A minibinder against a Serratia DUF6973 domain-containing protein

The target is a DUF6973 domain-containing protein from Serratia, with the sequence: MLFAAKHPLIALDIGTIEKGSNNISTVAHRFASTGTGENALQYTQPNGSTEGTEVNAFRHTVWQAGITSNHGVDIAKEVGDSHEVNPNAFINSNRTFNTMADADQVTDLLNNQIGRSIGEGNSGRNMQELSSSVLDEFHQNGLYAVKENADGKYVVEKTTLSKEKYNYLKEHYSTLDKNGNSK

The starting design is a 91-residue minibinder: MNIKLEKKVKKIIEENKEKYGVDDYEMFVHKDEKDDKIRALALVFKSKFDKEGREQVLVIKINVDPDSDDFDEDDIEAKVFDYDEEKSFMN

Predicted structure:
Amino acid sequence: MLFAAKHPLIALDIGTIEKGSNNISTVAHRFASTGTGENALQYTQPNGSTEGTEVNAFRHTVWQAGITSNHGVDIAKEVGDSHEVNPNAFINSNRTFNTMADADQVTDLLNNQIGRSIGEGNSGRNMQELSSSVLDEFHQNGLYAVKENADGKYVVEKTTLSKEKYNYLKEHYSTLDKNGNSK
Amino acid sequence: MNIKLEKKVKKIIEENKEKYGVDDYEMFVHKDEKDDKIRALALVFKSKFDKEGREQVLVIKINVDPDSDDFDEDDIEAKVFDYDEEKSFMN
Repeated sequence: MLFAAKHPLIALDIGTIEKGSNNISTVAHRFASTGTGENALQYTQPNGSTEGTEVNAFRHTVWQAGITSNHGVDIAKEVGDSHEVNPNAFINSNRTFNTMADADQVTDLLNNQIGRSIGEGNSGRNMQELSSSVLDEFHQNGLYAVKENADGKYVVEKTTLSKEKYNYLKEHYSTLDKNGNSK
Repeated sequence: MNIKLEKKVKKIIEENKEKYGVDDYEMFVHKDEKDDKIRALALVFKSKFDKEGREQVLVIKINVDPDSDDFDEDDIEAKVFDYDEEKSFMN
């Protein structure tokens, strides 16, 4: 049974990425991809993939934080797990994979956990406040991203946000409203 | 729910049952905790919208004015969900 059949009002609030929308999915993407130049979050890998990147890590974390803040941990976990082929893939301690898809699955699951933790500590916060909290977490403790090692394998690693990107994005977010649009 | 609101909601239900070719729907009522007034209704219609015959649902949300217990066309939003749409929550 689809999540939307069980929780129709929540499903609408989460939504999908749609230009001009202010649903949680769209706003999370907007904060993750906003800004310009080298101090914006990395959107693509050198090969063009959007998997395992800084934008992907941040987006999943903010997305889950927003769902948790508004609807609770159980709902956020249900939504986050419904997308993954194996929602328990992160429980195994292995972090090196033959494919980007397998590495990205573990990355997404781990960042979803960080997002739920942040959202639980920040119940009722708007998406700008949550995005700012995720920036703090990214800079201080890191988020999970994917790097290719010398053997051509995909490695899931916790990566901190540079001081330069952190300072730029904190300042940039202060110019945006709660939905990530210019004030 | 008053008779006027009920009739308007029934019209939406019947229009969408014909479009989707199904009789099966559920209605979810959202009431304000403080005054027990209806703030929104969600109508969930299940159909085989997916080209592989997998579950699809149409969700119609109706925002209800608690003072009049009524709504107009601007108070209605609709979205179709399927497995691809739910995967897009994170894309």

All structures and changes in binding described here come from computer prediction, and none has been measured in the lab.

The first variant, E77W, is expected to be a weaker binder than the starting design. On the binder's fourth strand, E77 only grazes target L12, whereas tryptophan rests against it. Elsewhere, binder V57 loses target A4 and binder Y83 loses target L2. The large ring may gain its local contact at the cost of the fit nearby. The starting sequence remains the working design.

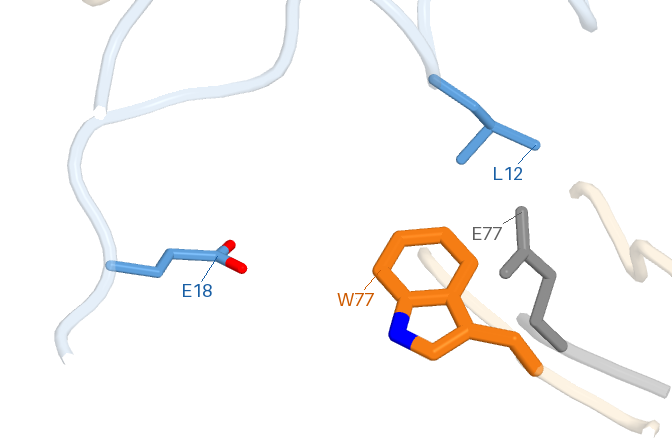
E77W beside target L12 and E18, with the old side chain gray, the new one orange and target residues blue. Throughout, dashed lines are the polar contacts of just the one model drawn; the text goes by what most predictions agree on, which may be fewer bonds.

K61E with F89L gives what is expected to be a much weaker binder. In the working design, K61 on the third strand lies against target L9 and L12, while F89 on the second helix contacts target A11, I14 and G15 and makes a backbone hydrogen bond to target S25. The variant cannot be placed reliably on the target. A shorter, acidic side chain beside the leucines or the loss of the aromatic ring could each be responsible.

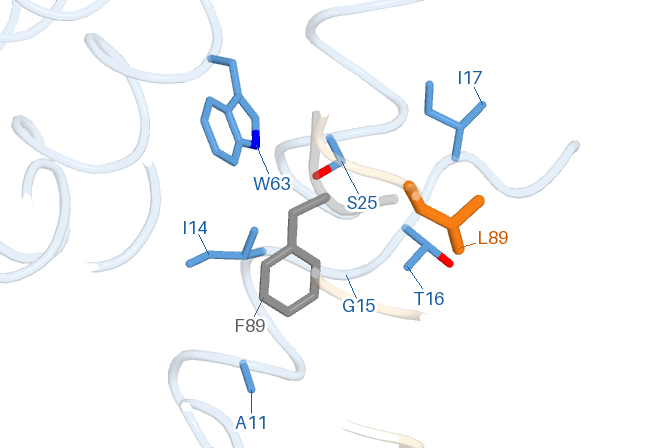
F89L, laid onto the earlier design's pose, with target A11, I14, G15 and W63.

Y83E and K87Q together are also expected to make a far weaker binder. The binder's loop residue Y83 normally covers target L2, and K87, in the second helix, just brushes target H83. Again the prediction finds no dependable arrangement. Glutamate is a poor partner for leucine, but its effect cannot be separated from that of removing the lysine's charge.

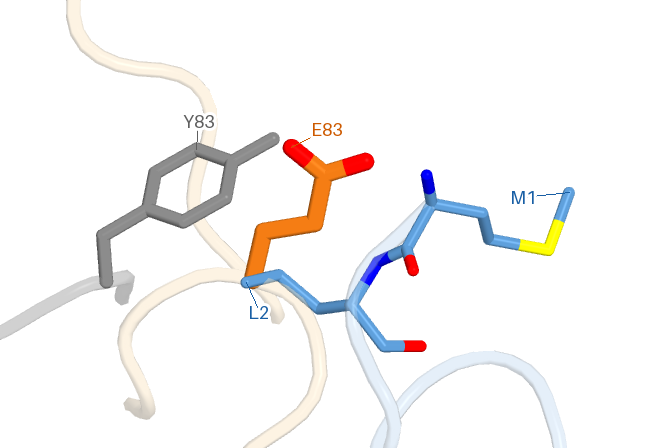
Y83E, laid onto the earlier design's pose, near target M1 and L2.

With Y83F and M90I, predicted binding stays about the same. Phenylalanine only skims target L2 and H83, and binder V57 loses target A4. At the binder's C-terminal end, M90 contacts target H60, W63 and H83 and hydrogen bonds through the backbone to target R59. Isoleucine keeps that bond and the H60 and W63 contacts, and leans on R59 in place of H83. These conservative swaps appear tolerable, but neither is carried forward.

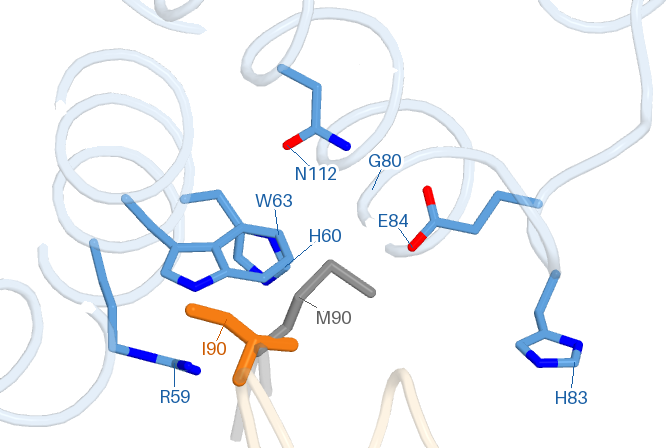
M90I among target R59, H60, W63 and H83.

Pairing V57E with Y83F is expected to produce a much weaker binder. V57, on the third strand, sits against target L2 and A4, and Y83 shares L2 with it. The variant has no trustworthy placement. Y83F was tolerated in the previous pairing, which suggests that a carboxylate against these nonpolar residues is the difficulty, although V57E is not tested alone.

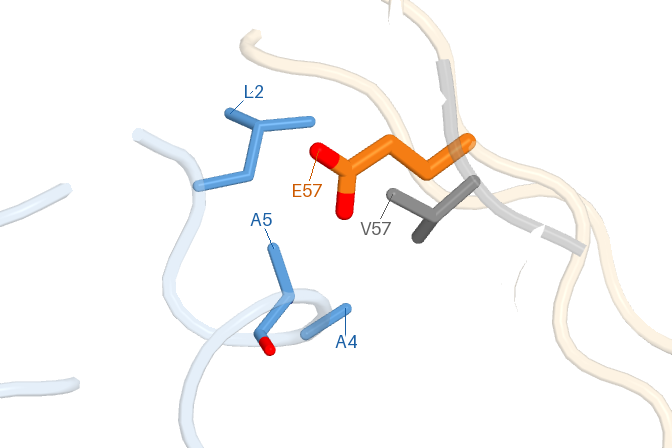
V57E with target L2, A4 and A5.

A42Q alone is expected to be a far weaker binder. A42, on the second strand, presents its methyl group to target P8 and L9, and with glutamine there the model no longer settles on a convincing complex. The binder's sheet probably lies too close to the target helix here to accommodate a longer, polar side chain.

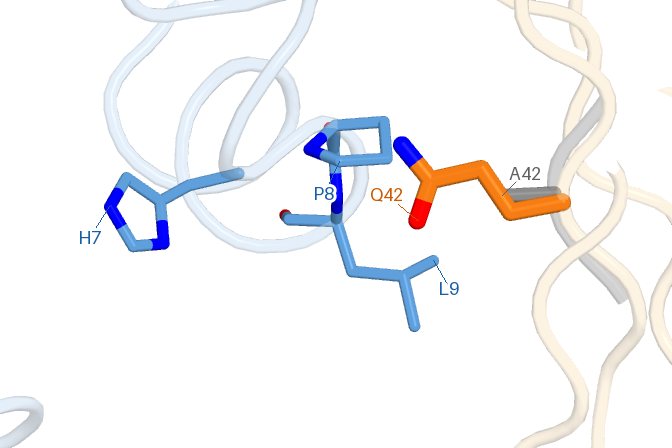
A42Q, laid onto the earlier design's pose, beside target H7, P8 and L9.

The combination of E86R and F89Y is expected to be a weaker binder. E86, in the second helix, touches target L2 and F3 and hydrogen bonds to the backbone of target F3 and A4. Arginine cannot accept those bonds and lies instead along target H83, E84 and V85. Tyrosine keeps target A11, I14 and the S25 bond, loses G15, and reaches W63, V79 and H83. Binder E85 picks up a bond to the target's F3 backbone, while binder E55 loses its packing with L2. The new contacts apparently do not repay the old ones.

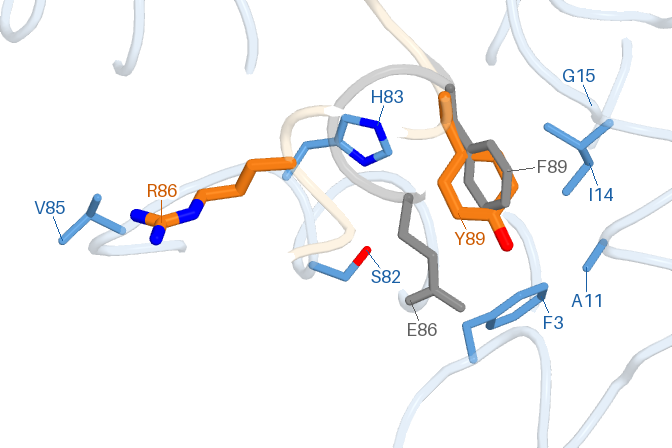
F89Y and E86R with target F3, A11, I14, G15, H83 and V85.

A weaker binder is likewise expected from E86K with M90V. Neither new residue holds a consistent contact, so the bonds from position 86 to the target's N-terminal backbone disappear, along with the hold of position 90 on target R59, H60 and W63. Binder E55 again slips from target L2, and binder K79 gains target G15. Charge reversal and a shorter side chain may both loosen the helix.

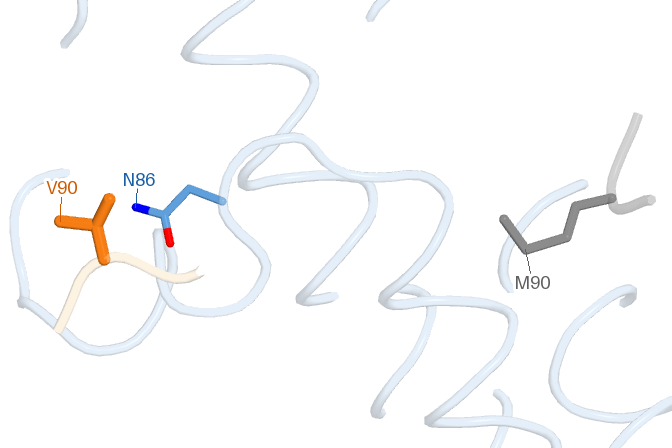
M90V near target N86, with the old binder laid onto the new pose.

E85D with M90N leaves expected binding essentially unchanged. Aspartate, like the glutamate before it in the second helix, only just reaches target T16. Asparagine gives up the methionine's packing and makes its backbone hydrogen bond to target H60 instead of R59, while binder F89 loses its bond to target S25. The contacts do not explain why these losses cost so little. The working design stays as it is.

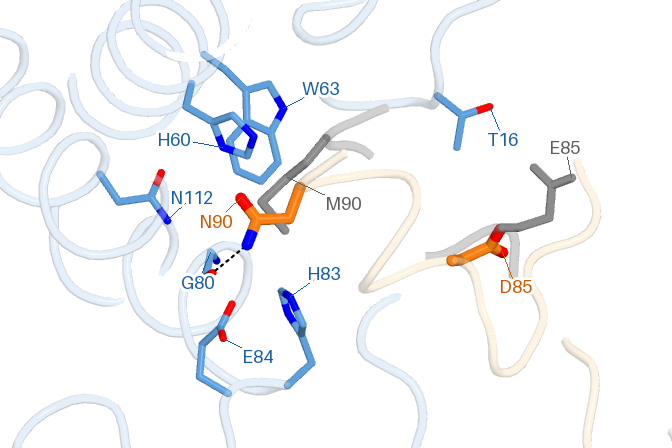
M90N and E85D with target T16, H60, W63 and H83.

The variant carrying E86D and F89Y is expected to be a weaker binder. Aspartate keeps the charge but loses the bonds to target F3 and A4, and merely brushes target H83. Tyrosine leaves the target's A11, I14 and G15 patch for glancing contacts with I17, R59 and H83, and binder Y83 loses target L2. Side-chain reach may matter at 86, but the added hydroxyl at 89 could also be at fault.

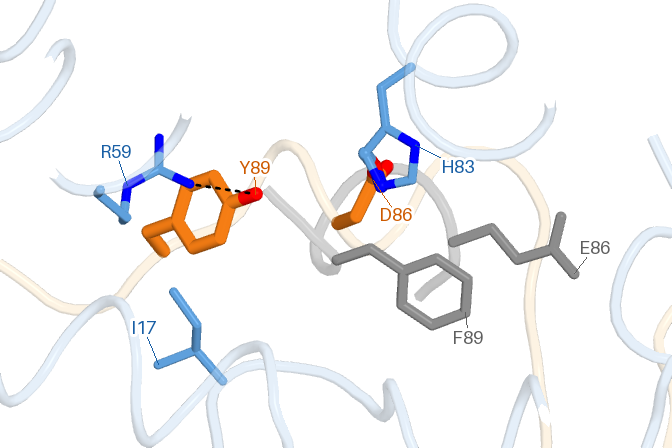
F89Y and E86D near target I17, R59 and H83, with the old binder laid onto the new pose.

Y83M with E85L is expected to be a stronger binder. Methionine has only a light touch on target L2, but where E85 scarcely met target T16, leucine nestles against target F3, A11, I14 and V79. A nonpolar side chain plausibly suits this greasy patch better than a charged one. The binder repositions: its F89 gains target I17, S25 and a backbone bond to R59, while its E86 lets go of target L2 and F3. This variant becomes the working design, with both mutations.

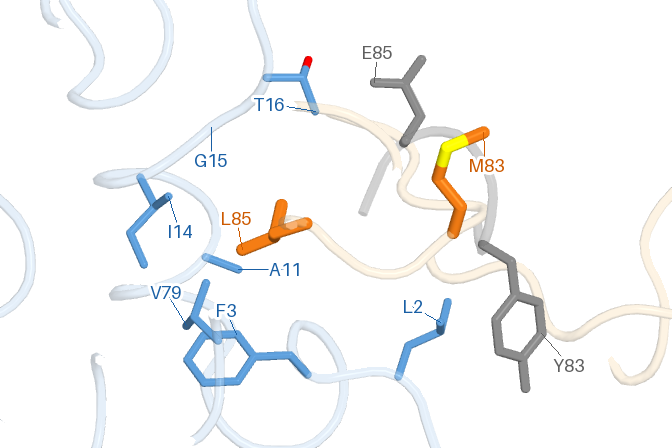
E85L and Y83M with target L2, F3, A11, I14 and V79, the old binder laid onto the new pose.

M83Y, which restores the original tyrosine, is expected to be a stronger binder still. Methionine grazed target L2 and tyrosine makes no persistent contact, so any benefit is probably indirect. Binder I38 and A40 gain target L9, binder K79 loses target L12, and binder F89 loses its packing with target I17 and S25. Binder E86 also comes near the similarly charged target D108. This is the new working design. It differs from the start only by E85L, which isolates that mutation as the source of the overall gain.

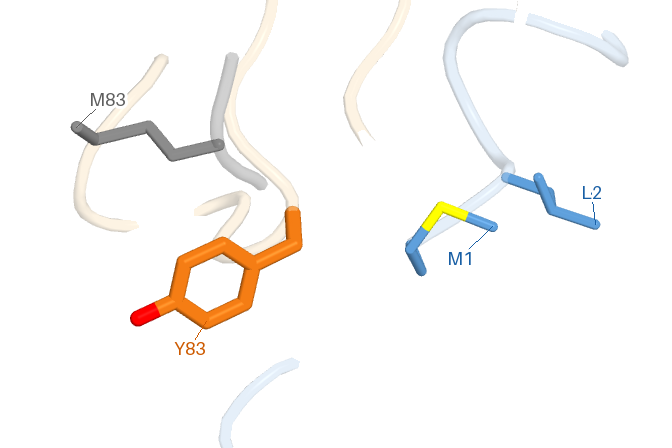
M83Y near target M1 and L2.

On this background, M90L is expected to be a much weaker binder. Leucine keeps the methionine's contacts with target R59, H60 and W63, including the backbone bond, and adds target S25, so the local contacts do not explain the drop. Farther away, binder H30 and A40 lose target P8 and binder I38 loses target L9, while binder A42, V44 and K79 gain contacts along the same target helix. The branched side chain may alter how the whole sheet sits.

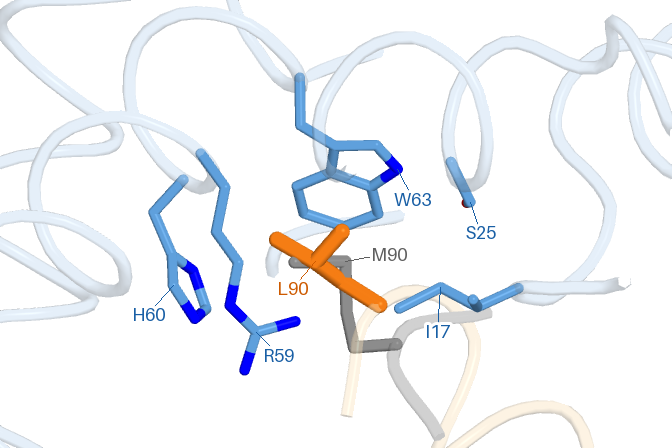
M90L with target S25, R59, H60 and W63.

F81M together with F89G is expected to make a far weaker binder. On the fourth strand, methionine keeps F81's contacts with target A11 and L12 but not A4. F89 now spans target F3, A11, I14, G15, W63 and V79, and glycine gives up all of these and the S25 bond for a faint contact with I17. The binder moves on the target. Losing the ring at 89 looks the larger injury, and glycine may also destabilize the helix, but the mutations are not separated.

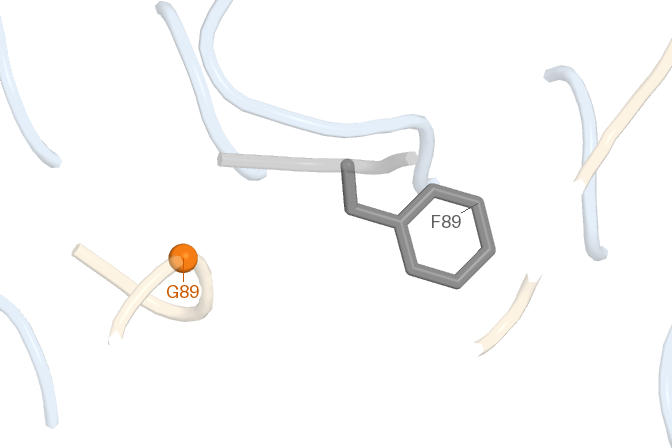
F89G, with the old binder laid onto the new pose and no target residue close enough to be drawn.

A much weaker binder is expected from V57Y. Valine fits against target A4 and A5, whereas tyrosine keeps A5 and trades A4 for L2. Binder I38 and A40 lose target L9 and P8 respectively, though binder V44 and K79 gain target A5 and L12. Taken with the earlier glutamate variant, this suggests that the position needs a compact nonpolar residue.

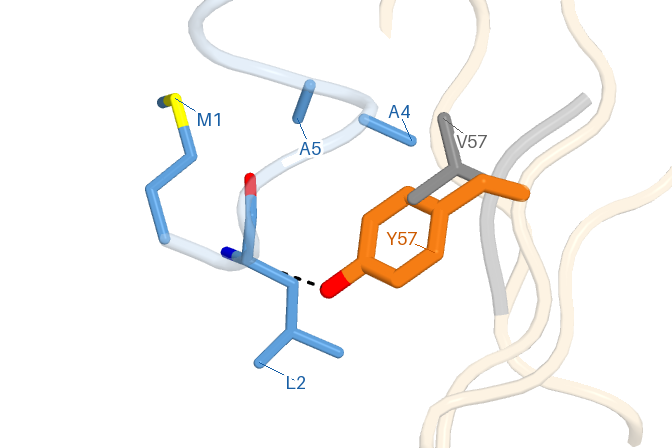
V57Y with target M1, L2, A4 and A5.

A40E, too, is expected to be a far weaker binder. The second-strand alanine lies against target P8 and L9, while glutamate hardly reaches L9. The binder resettles, with its H30 and I38 leaving those target residues and its F28, A42 and V44 making contacts there instead. As at position 42, a long polar side chain seems unsuited to this close, nonpolar approach.

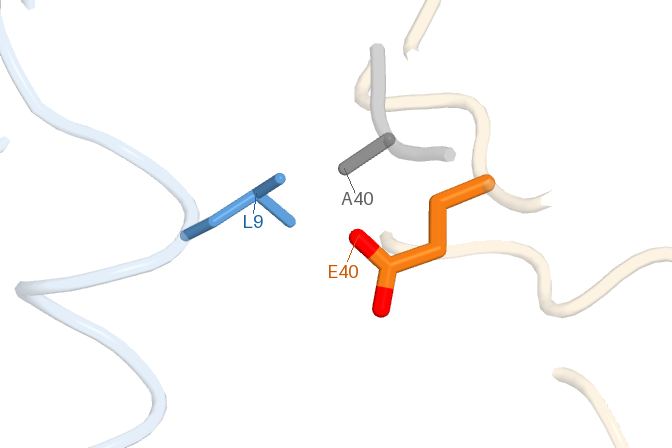
A40E beside target L9, with the old binder laid onto the new pose.

With E77F, the design is expected to be a much weaker binder. In the working design E77 rests on target L12, but phenylalanine finds no lasting contact. Binder H30, I38 and A40 lose their hold on target P8 and L9, and binder F28, A42 and V44 gain contacts on that helix. Both aromatics tried here lower predicted binding, whether or not they reach L12, perhaps because a bulky ring upsets the seating of the sheet.

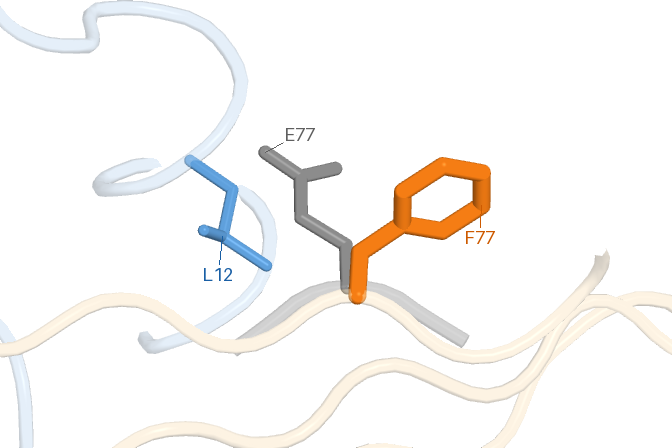
E77F near target L12.

V44G with L85Q is expected to yield a far weaker binder. V44 on the second strand touches target L2, L85 touches target F3, and neither replacement keeps a stable contact. Binder I38 and A40 again come away from target L9 and P8, as binder A42 and F28 take them up. The result fits a need for a nonpolar residue at 85, but glycine may independently weaken the strand.

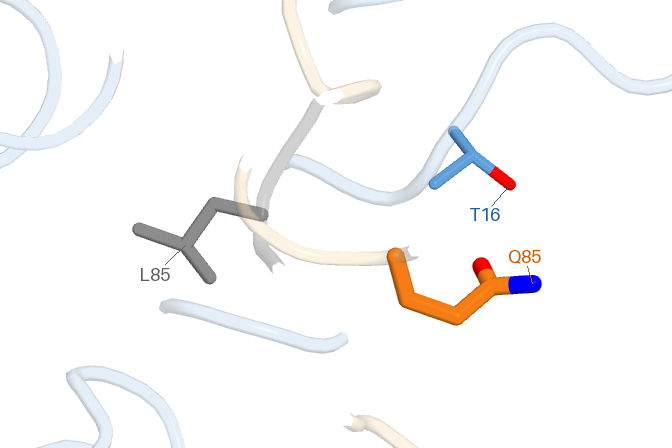
L85Q near target T16, with the old binder laid onto the new pose.

The best design overall is the starting sequence with E85L alone. It has a confidently modelled interface and is expected to be a much stronger binder than the start: MNIKLEKKVKKIIEENKEKYGVDDYEMFVHKDEKDDKIRALALVFKSKFDKEGREQVLVIKINVDPDSDDFDEDDIEAKVFDYDLEKSFMN

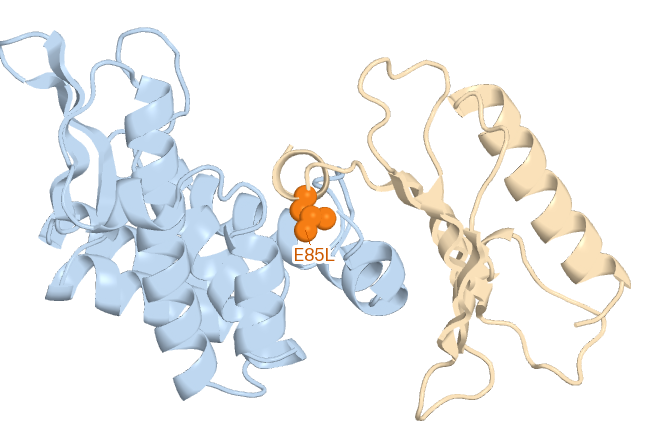
The final complex, with the target pale blue, the binder pale orange and the side chain that differs from the start shown as orange spheres.

The predictions favor a binder that lays a closely fitting sheet over the target's N-terminal stretch from L2 to L12. That means alanines at binder positions 40 and 42 against target P8 and L9, a compact valine at 57 against target A4 and A5, and V44, V59, K61 and F81 covering the surrounding nonpolar surface. Binder H30 bonds to the backbone of target K6, and binder K79 forms a salt bridge with target E18, though neither is tested by mutation.

On the binder's second helix, the predictions favor leucine at 85 beside target F3, the best-supported gain, and phenylalanine at 89 among target F3, A11, I14, W63 and V79. Methionine is the safest choice at 90, against target R59, H60 and W63, and tyrosine is preferred to methionine at 83. The evidence for keeping F89 and E86 comes only from paired mutations, and E86 is not retested after moving near target D108. The changes to avoid are long polar side chains at 40 and 42, aromatics at 57 and 77, leucine at 90, and probably charge at 57 or a polar residue at 85.